# Fitting a helical minibinder to ribosomal protein L7

A protein surface that mixes hydrocarbon with positive charge poses a problem of chemical matching. On this site of the bacterial 50S ribosomal protein L7, leucines, alanines and a phenylalanine lie among lysines and arginines. A binder can meet such basic side chains with an acid at the charged tip or with a nonpolar group along the stem, and each position presents that choice afresh.

Target sequence: MSEVDNQKLLALLGLARRAGKLALGFSAVEQLVRKPGRTMVIAASDMGAAQKSKVQRFENLAGLVDDALTGRQMAAAFGREKLVIAGVNDPGFVKGIKKLLDAPSGGA

Starting minibinder, 89 residues: SETELDIRILLELIEEVEEEAIEAIERLERMEREELAKILKKILEKLIRIEEKIRRGGPEEELEKLVKEYAEVKDEFDEIKKRIRKEEE

The two are predicted to dock like this:
């Protein structure tokens, strides 16, 4: 994803957090995926292998974004010391993220 | 700026739901399902009001309240969409 697309992704996640719809961290995301609805997961691009294995066991995912944001970027954006994973199952935010992923590549 | 991008993204989300609601209202009216159309019209009115408040601007605390209001109205919209789909079956 481009730097502009990463900024839009962070804005969507920030809005989801303000709306009370964003899960931050593994414990919160695990709880979220157990709820009705399909979860969009954002995983840090520099996530370790053990952490990736935990993500692979998640069910009912609407999608997985694992190549857009580093753990440092995620942690900084949400005021955390460490953050490698976030999730959202709200249909509007999930759709917004999917549209960002499906946007024609090659935009300026 | 960060806040300007947030507002732009939020407005895009709201506008998309408004367009979807308008289309659904028109379809329901053609199908003579007036009770459901009335519910969607109330939801559409709420979305328009939230959009107007966002466009006026204001302090960050007000924007946060508006995002939460949008999320609640969007939940209402999603629930009514499920009801419409079930009643068409």
């Amino acid at each position: 994803m481009s730097e502009v697309d990463n900024q839009k992704l962070l804005a969507l996640l920030g809005l989801a957090r303000r709306a009370g719809k964003l899960a931050l961290g593994f414990s919160a995301v695990e709880q979220l995926v157990r709820k009705p609805g399909r979860t969009m997961v954002i995983a840090a691009s520099d996530m370790g292998a053990a952490q990736k294995s935990k993500v692979q066991r998640f069910e009912n995912l609407a999608g997985l974004v694992d190549d857009a944001l580093t753990g440092r970027q995620m942690a900084a954006a949400f005021g955390r010391e460490k953050l490698v994973i976030a999730g959202v199952n709200d249909p509007g935010f999930v759709k917004g993220i999917k549209k960002l992923l499906d946007a024609p590549s090659g935009g300026a | 700026s960060e806040t300007e991008l947030d507002i732009r993204i939020l407005l895009e989300l709201i506008e998309e739901v408004e367009e979807e609601a308008i289309e659904a209202i028109e379809r329901l009216e053609r199908m003579e399902r007036e009770e459901l159309a009335k519910i969607l019209k109330k939801i559409l009115e709420k979305l328009i009001r939230i959009e107007e408040k966002i466009r006026r601007g204001g302090p960050e605390e007000e924007l946060e309240k508006l995002v939460k209001e949008y999320a609640e109205v969007k939940d209402e919209f999603d629930e009514i969409k499920k009801r419409i789909r079930k009643e068409e079956e």

All structures and changes in binding described here were predicted by computation, and none was checked by measurement.

The starting binder presented its first and third helices to the target. On helix 1, L5, I9, L10 and L13 lay against a stretch including target A11, L12, L15 and F93, while D6 paired with target R18, and E16 with target K95 and K99. On helix 3, V67 rested on target L15, R18 and A19, E60 formed a salt bridge with target R18, and D75 formed one with target K21. In each round, a script made one or more replacements in the best design so far.

## The amino terminus and the helix faces

Carrying S1H, the binder in round 1 was predicted to be essentially unchanged in binding from the starting design, which was retained. Binder S1 lay in the terminal loop without a steady target contact. The histidine variant could not be placed on the target with confidence, so what the ring might touch remained unknown.

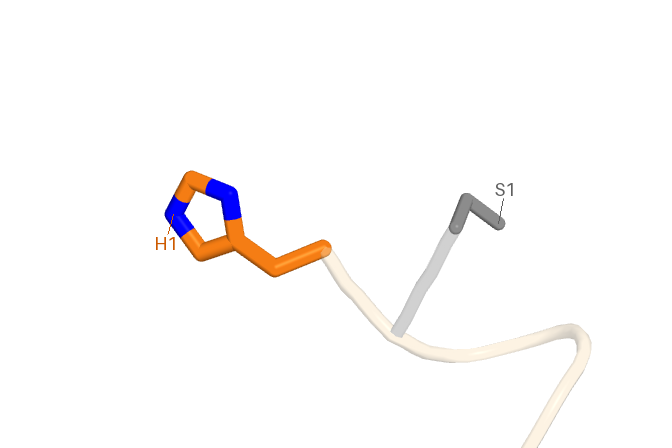
S1H is shown with the variant laid onto the earlier pose and no target residue near enough to draw; throughout the close-ups, old side chains are gray, new ones orange and target residues blue. The close-ups each come from a single predicted structure, whose polar contacts are dashed; some don't hold up in repeat predictions, and the text doesn't count them.

In round 2, the binder with L10Y+K68F+A71V was a weaker predicted hit than the best design so far and was set aside. Binder L10 had rested on target L15, while K68 grazed target R18 and A71 grazed target A19 and K21. Each replacement added bulk, so crowding was plausible, but no reliable pose emerged to show it.

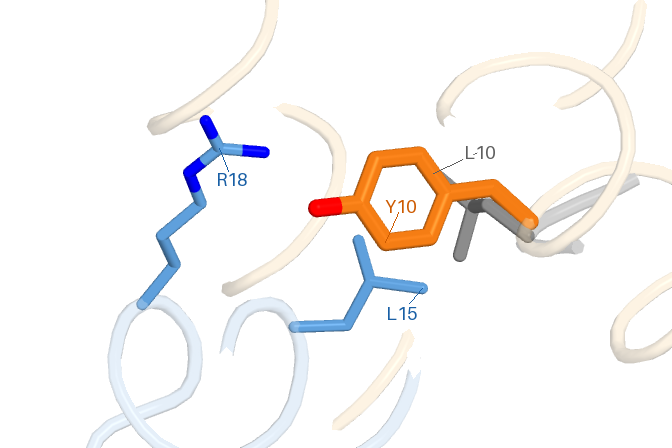
L10Y is shown near target L15 and R18, with the variant superposed on the earlier pose.

The E16N+K68W variant of round 3 was compared with the best design so far, and its predicted binding was judged worse. Asparagine removed the charge with which binder E16 had paired with target K95 and K99, and tryptophan put a large ring near target R18. With the pose uncertain, neither could be singled out, and both were dropped.

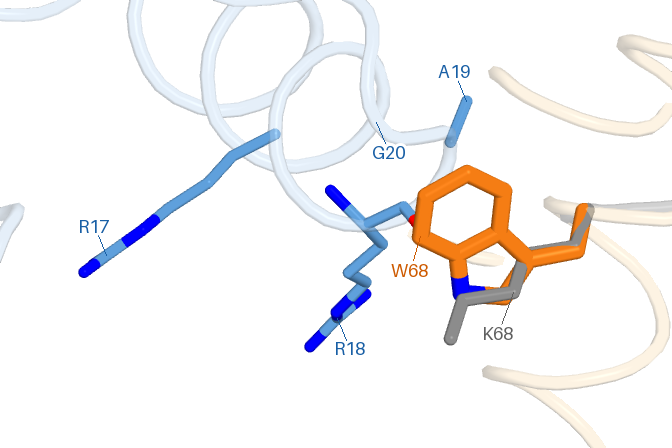
K68W is shown beside target R17, R18, A19 and G20, with the variant laid onto the earlier pose.

## Helix 1 against the target leucines

In round 4, I9V likely made the binder tighter than the best design so far, and it was kept. Binder I9 had packed against target K8, L12 and L15. Valine, shorter by one carbon, held both leucines and met target A11 in place of K8. The smaller branched side chain may have let the helices settle together more comfortably.

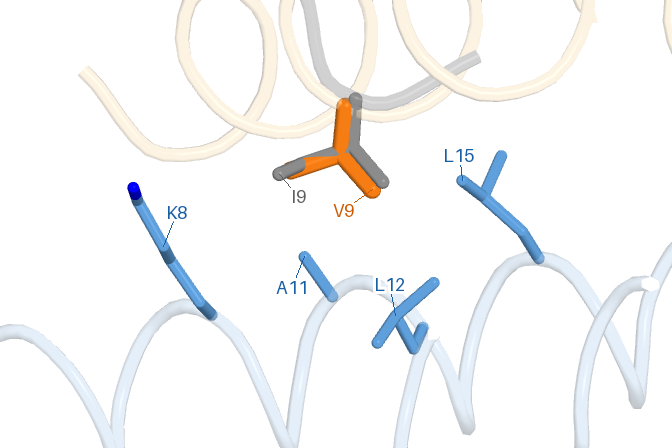
I9V is shown among target K8, A11, L12 and L15.

Predicted affinity after L5M+K74S, in round 5, improved on the best design so far, and both replacements were carried forward. Binder L5 had touched target Q7 and A11, whereas the flexible methionine lay along target Q7 and K8. On helix 3, serine gave up the marginal contact of K74 with target G92. Binder E12 also gained a salt bridge to target K8. Either replacement, or the small rearrangement, could have supplied the benefit.

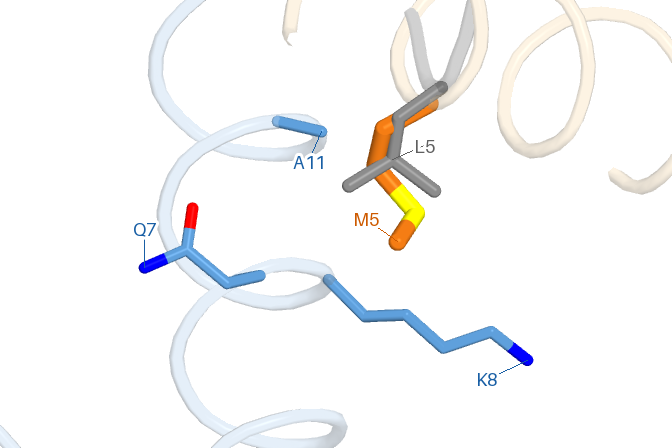
L5M is shown with target Q7, K8 and A11.

As for L10V+L13F in round 6, this binder was predicted to hold the target far more loosely than the best design so far and was discarded. Binder L10 had covered target L15, and L13 had sat against target L12 and F93. Both replacements were nonpolar, suggesting that shape mattered as well as hydrophobicity, although no dependable pose was obtained.

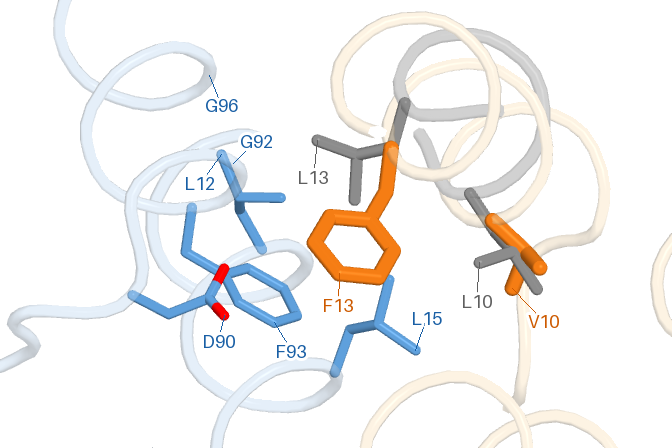
L13F and L10V are shown with target L12, L15, D90, G92, F93 and G96.

Carrying L10Q+L13D, the binder in round 7 was predicted to be severely impaired relative to the best design so far. The same leucines had now become an amide and an acid. Burying such groups against target L12, L15 and F93 would strip them of water without offering hydrogen-bond partners. This remained an inference, since the variant had no trustworthy pose, and the leucines stayed.

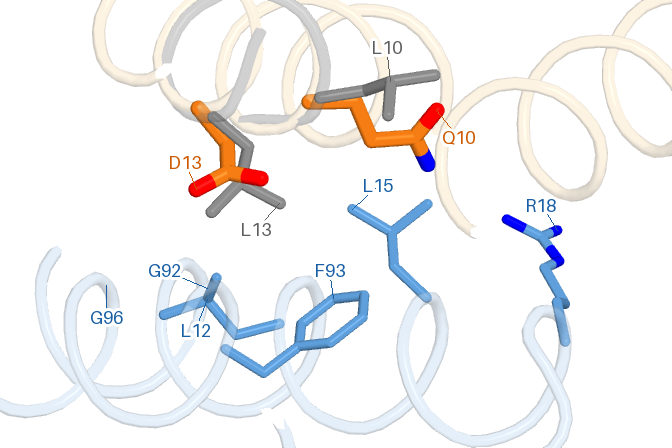
L13D and L10Q are shown near target L12, L15, R18, G92, F93 and G96, with the variant superposed on the earlier pose.

## The charged borders and the patch around F93

In round 8, the binder with E64F+D75N was a much weaker predicted hit than the best design so far and was rejected. On helix 3, E64 had formed a salt bridge with target R18, and D75 another with target K21, despite lying near the like charge of target D90. Neutralizing both acids probably cost more than it relieved, though the variant could not be positioned reliably.

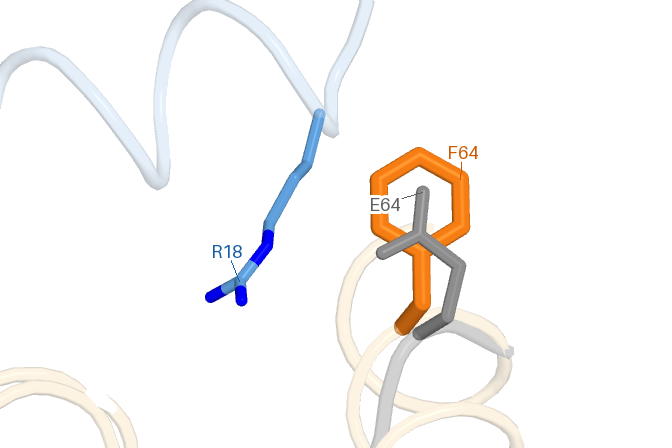
E64F is shown beside target R18, with the variant laid onto the earlier pose.

The E12M+E16L variant of round 9 was compared with the best design so far, and its predicted binding was judged far better. Binder E12 had paired with target K8, but methionine reached instead to target G96, K99 and L100. Leucine at position 16 exchanged salt bridges with target K95 and K99 for packing against the same residues. Binder L13 lost its contact with target L12.

A lysine carries four methylene groups beneath its charge, and covering these stems may have been worth more than solvent-exposed ion pairs. The result also suggested that lost charge alone need not explain round 3. Both replacements were kept, their separate shares unknown.

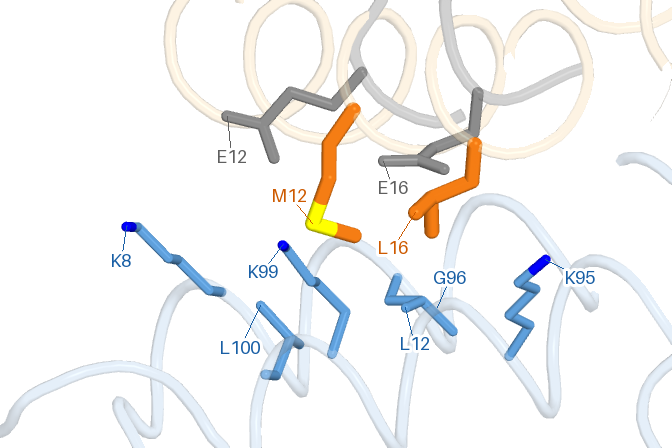
E16L and E12M are shown with target K8, L12, K95, G96, K99 and L100.

In round 10, L13I+Y70E likely made the binder far looser than the best design so far, and neither replacement was kept. Binder L13 and Y70 had both packed on target F93. Isoleucine preserved that contact and added target L12 and G92, but glutamate only brushed the ring. Elsewhere, binder E20 reached target K95, V9 left target A11, and D78 moved away from target D90. Exchanging an aromatic neighbor of target F93 for a charge was a plausible cause, though the isoleucine could not be excluded.

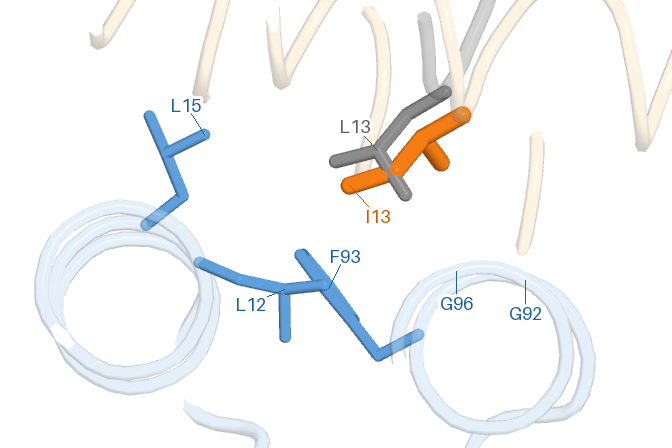
L13I is shown with target L12, L15, G92, F93 and G96.

## The start of helix 1 and target R18

Predicted affinity after M5I, in round 11, was about the same as for the best design so far, so methionine stayed. The modelled contacts nevertheless shifted considerably, with position 5 moving from target Q7 and K8 to L15 and R18. Binder T3 gained a backbone hydrogen bond to target R18, D6 traded its salt bridge with that arginine for packing on target A11, and L10 replaced V9 on target L15. Gains and losses apparently balanced.

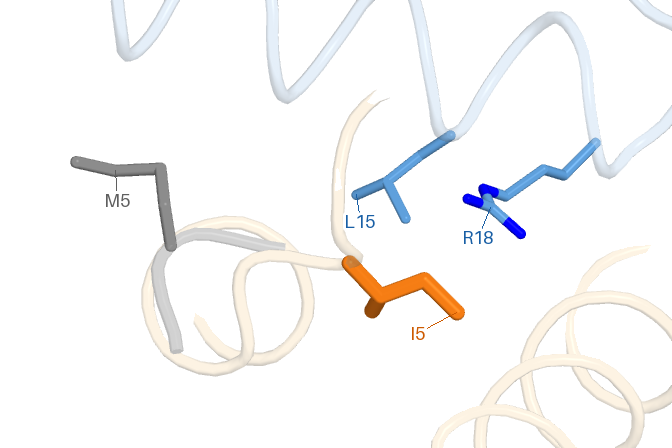
M5I is shown with target L15 and R18, the old binder laid onto the new pose.

As for E2L in round 12, this binder was predicted to grip the target more tightly and became the best design so far. Binder E2, in the terminal loop, had made no steady contact, whereas leucine packed against target R18. Binder S1 gained a backbone hydrogen bond to that arginine, while D6 lost its salt bridge to it and M12 slipped off target K99. Nonpolar contact with a basic side chain again seemed to outweigh an ion pair.

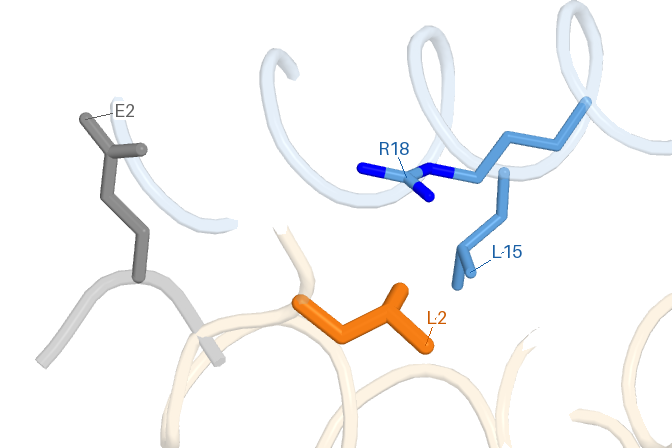
E2L is shown with target L15 and R18, the old binder superposed on the new pose.

Carrying V9K+L10I+D78N, the binder in round 13 was predicted to be greatly impaired relative to the best design so far and was abandoned. Binder V9 had nestled among target K8, A11, L12 and L15, an unpromising place for a long, positive side chain. However, L10 on target L15 and D78 beside target D90 and P91 changed too, and no reliable pose distinguished their effects.

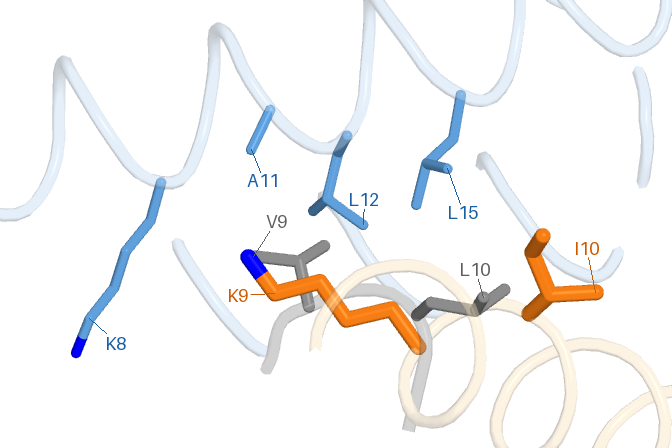
V9K and L10I are shown with target K8, A11, L12 and L15.

In round 14, the binder with D6Q was a predicted hit comparable to the best design so far and was not adopted. Binder D6 had only skimmed target A11, L15 and R18, while the longer, neutral glutamine packed on A11 and L15. Binder L2 and M5 gained target A11 as V9 lost it, and V67 gained target R18 as S1 and L2 let go. The new packing may simply have offset the old.

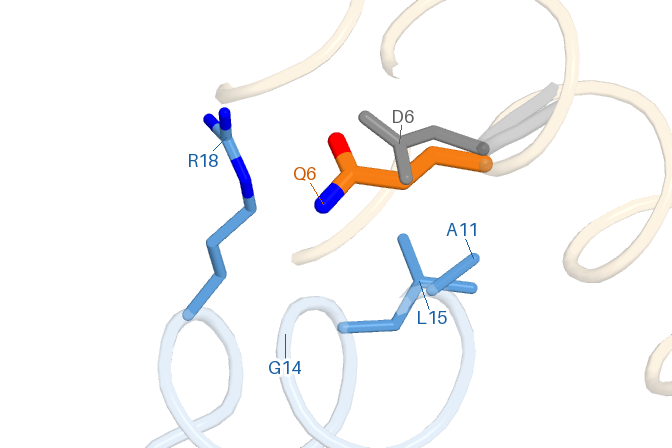
D6Q is shown with target A11, G14, L15 and R18.

## Along helix 3

The E64R+D75E variant of round 15 was compared with the best design so far, and its predicted binding was judged far worse. Arginine at binder position 64 turned a salt bridge with target R18 into a meeting of like charges. Glutamate at 75 retained the bridge to target K21 and added packing, while binder Y70 gained target F93 and M5 lost target Q7. The charge reversal was the likelier culprit, and both replacements were dropped.

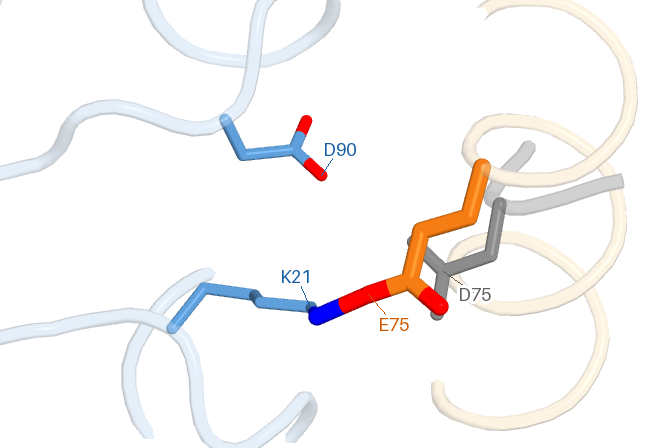
D75E is shown with target K21 and D90.

In round 16, D6Q+K65R+V67F likely made the binder tighter than the best design so far, and all three replacements were kept. Binder Q6 again packed on target A11 and L15, and M5 gained target A11. Neither lysine nor arginine at position 65 touched the target steadily. Binder V67 had rested on target L15, whereas phenylalanine spanned L15, R18 and A19. Since D6Q alone had made little difference, the ring was the most plausible contributor, though it was never tested separately.

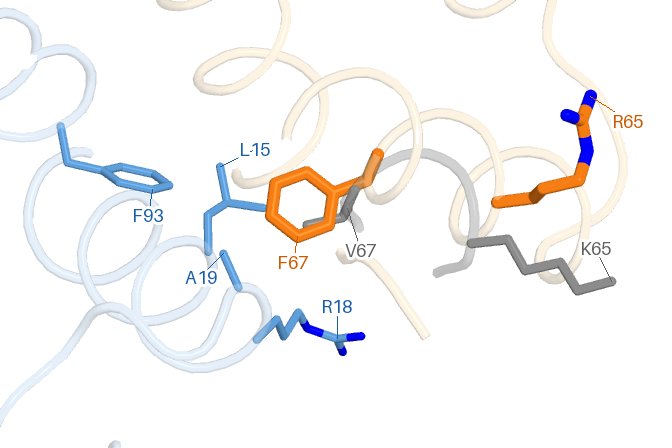
V67F and K65R are shown with target L15, R18, A19 and F93.

Predicted affinity after D78Y, in round 17, was essentially unchanged from the best design so far, and aspartate stayed. Binder D78 had packed on target P91 close to the like charge of target D90. Tyrosine removed that apparent repulsion and lay on target P91 and G92. The contacts did not explain why this brought no gain.

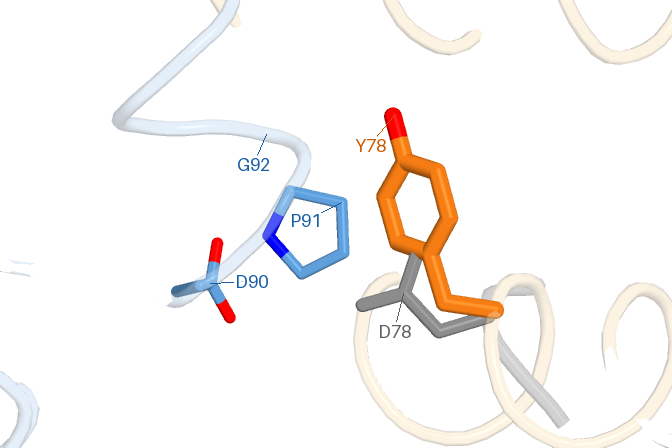
D78Y is shown with target D90, P91 and G92.

## The assembled interface

The best design overall came from round 16 and carried E2L+L5M+D6Q+I9V+E12M+E16L+K65R+V67F+K74S. It was predicted to bind far better than the starting design, with a confidently modelled interface.

Final sequence: SLTEMQIRVLLMLIELVEEEAIEAIERLERMEREELAKILKKILEKLIRIEEKIRRGGPEEELERLFKEYAEVSDEFDEIKKRIRKEEE

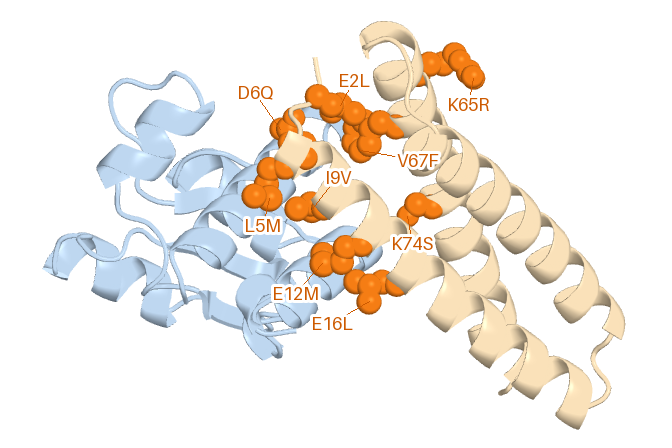
The final complex is shown with the target pale blue, the binder pale orange and side chains that differ from the start as orange spheres.

## What the target asks of a binder

The predictions favored a nonpolar stripe along binder helix 1: a small valine at 9 against target L12 and L15, leucine at 13 against target F93, and methionine at 5 along target Q7, K8 and A11. The largest predicted gain came from methionine at 12 together with leucine at 16, covering target G96, L100 and the stems of K95 and K99. Around target R18, the models favored leucine at binder position 2 and, less certainly, an aromatic ring at 67.

Acids appeared best suited to the borders, where binder E20, E64 and D75 paired with target K95, R18 and K21, respectively. The predictions argued against removing the charges at 64 and 75 together, placing a positive charge at 64, putting charged groups at 9, 13 or 70, adding large rings at 68, or disturbing the leucines at 10 and 13. Each of these cautions rested on combined replacements, so they applied more firmly to the combinations than to any single position.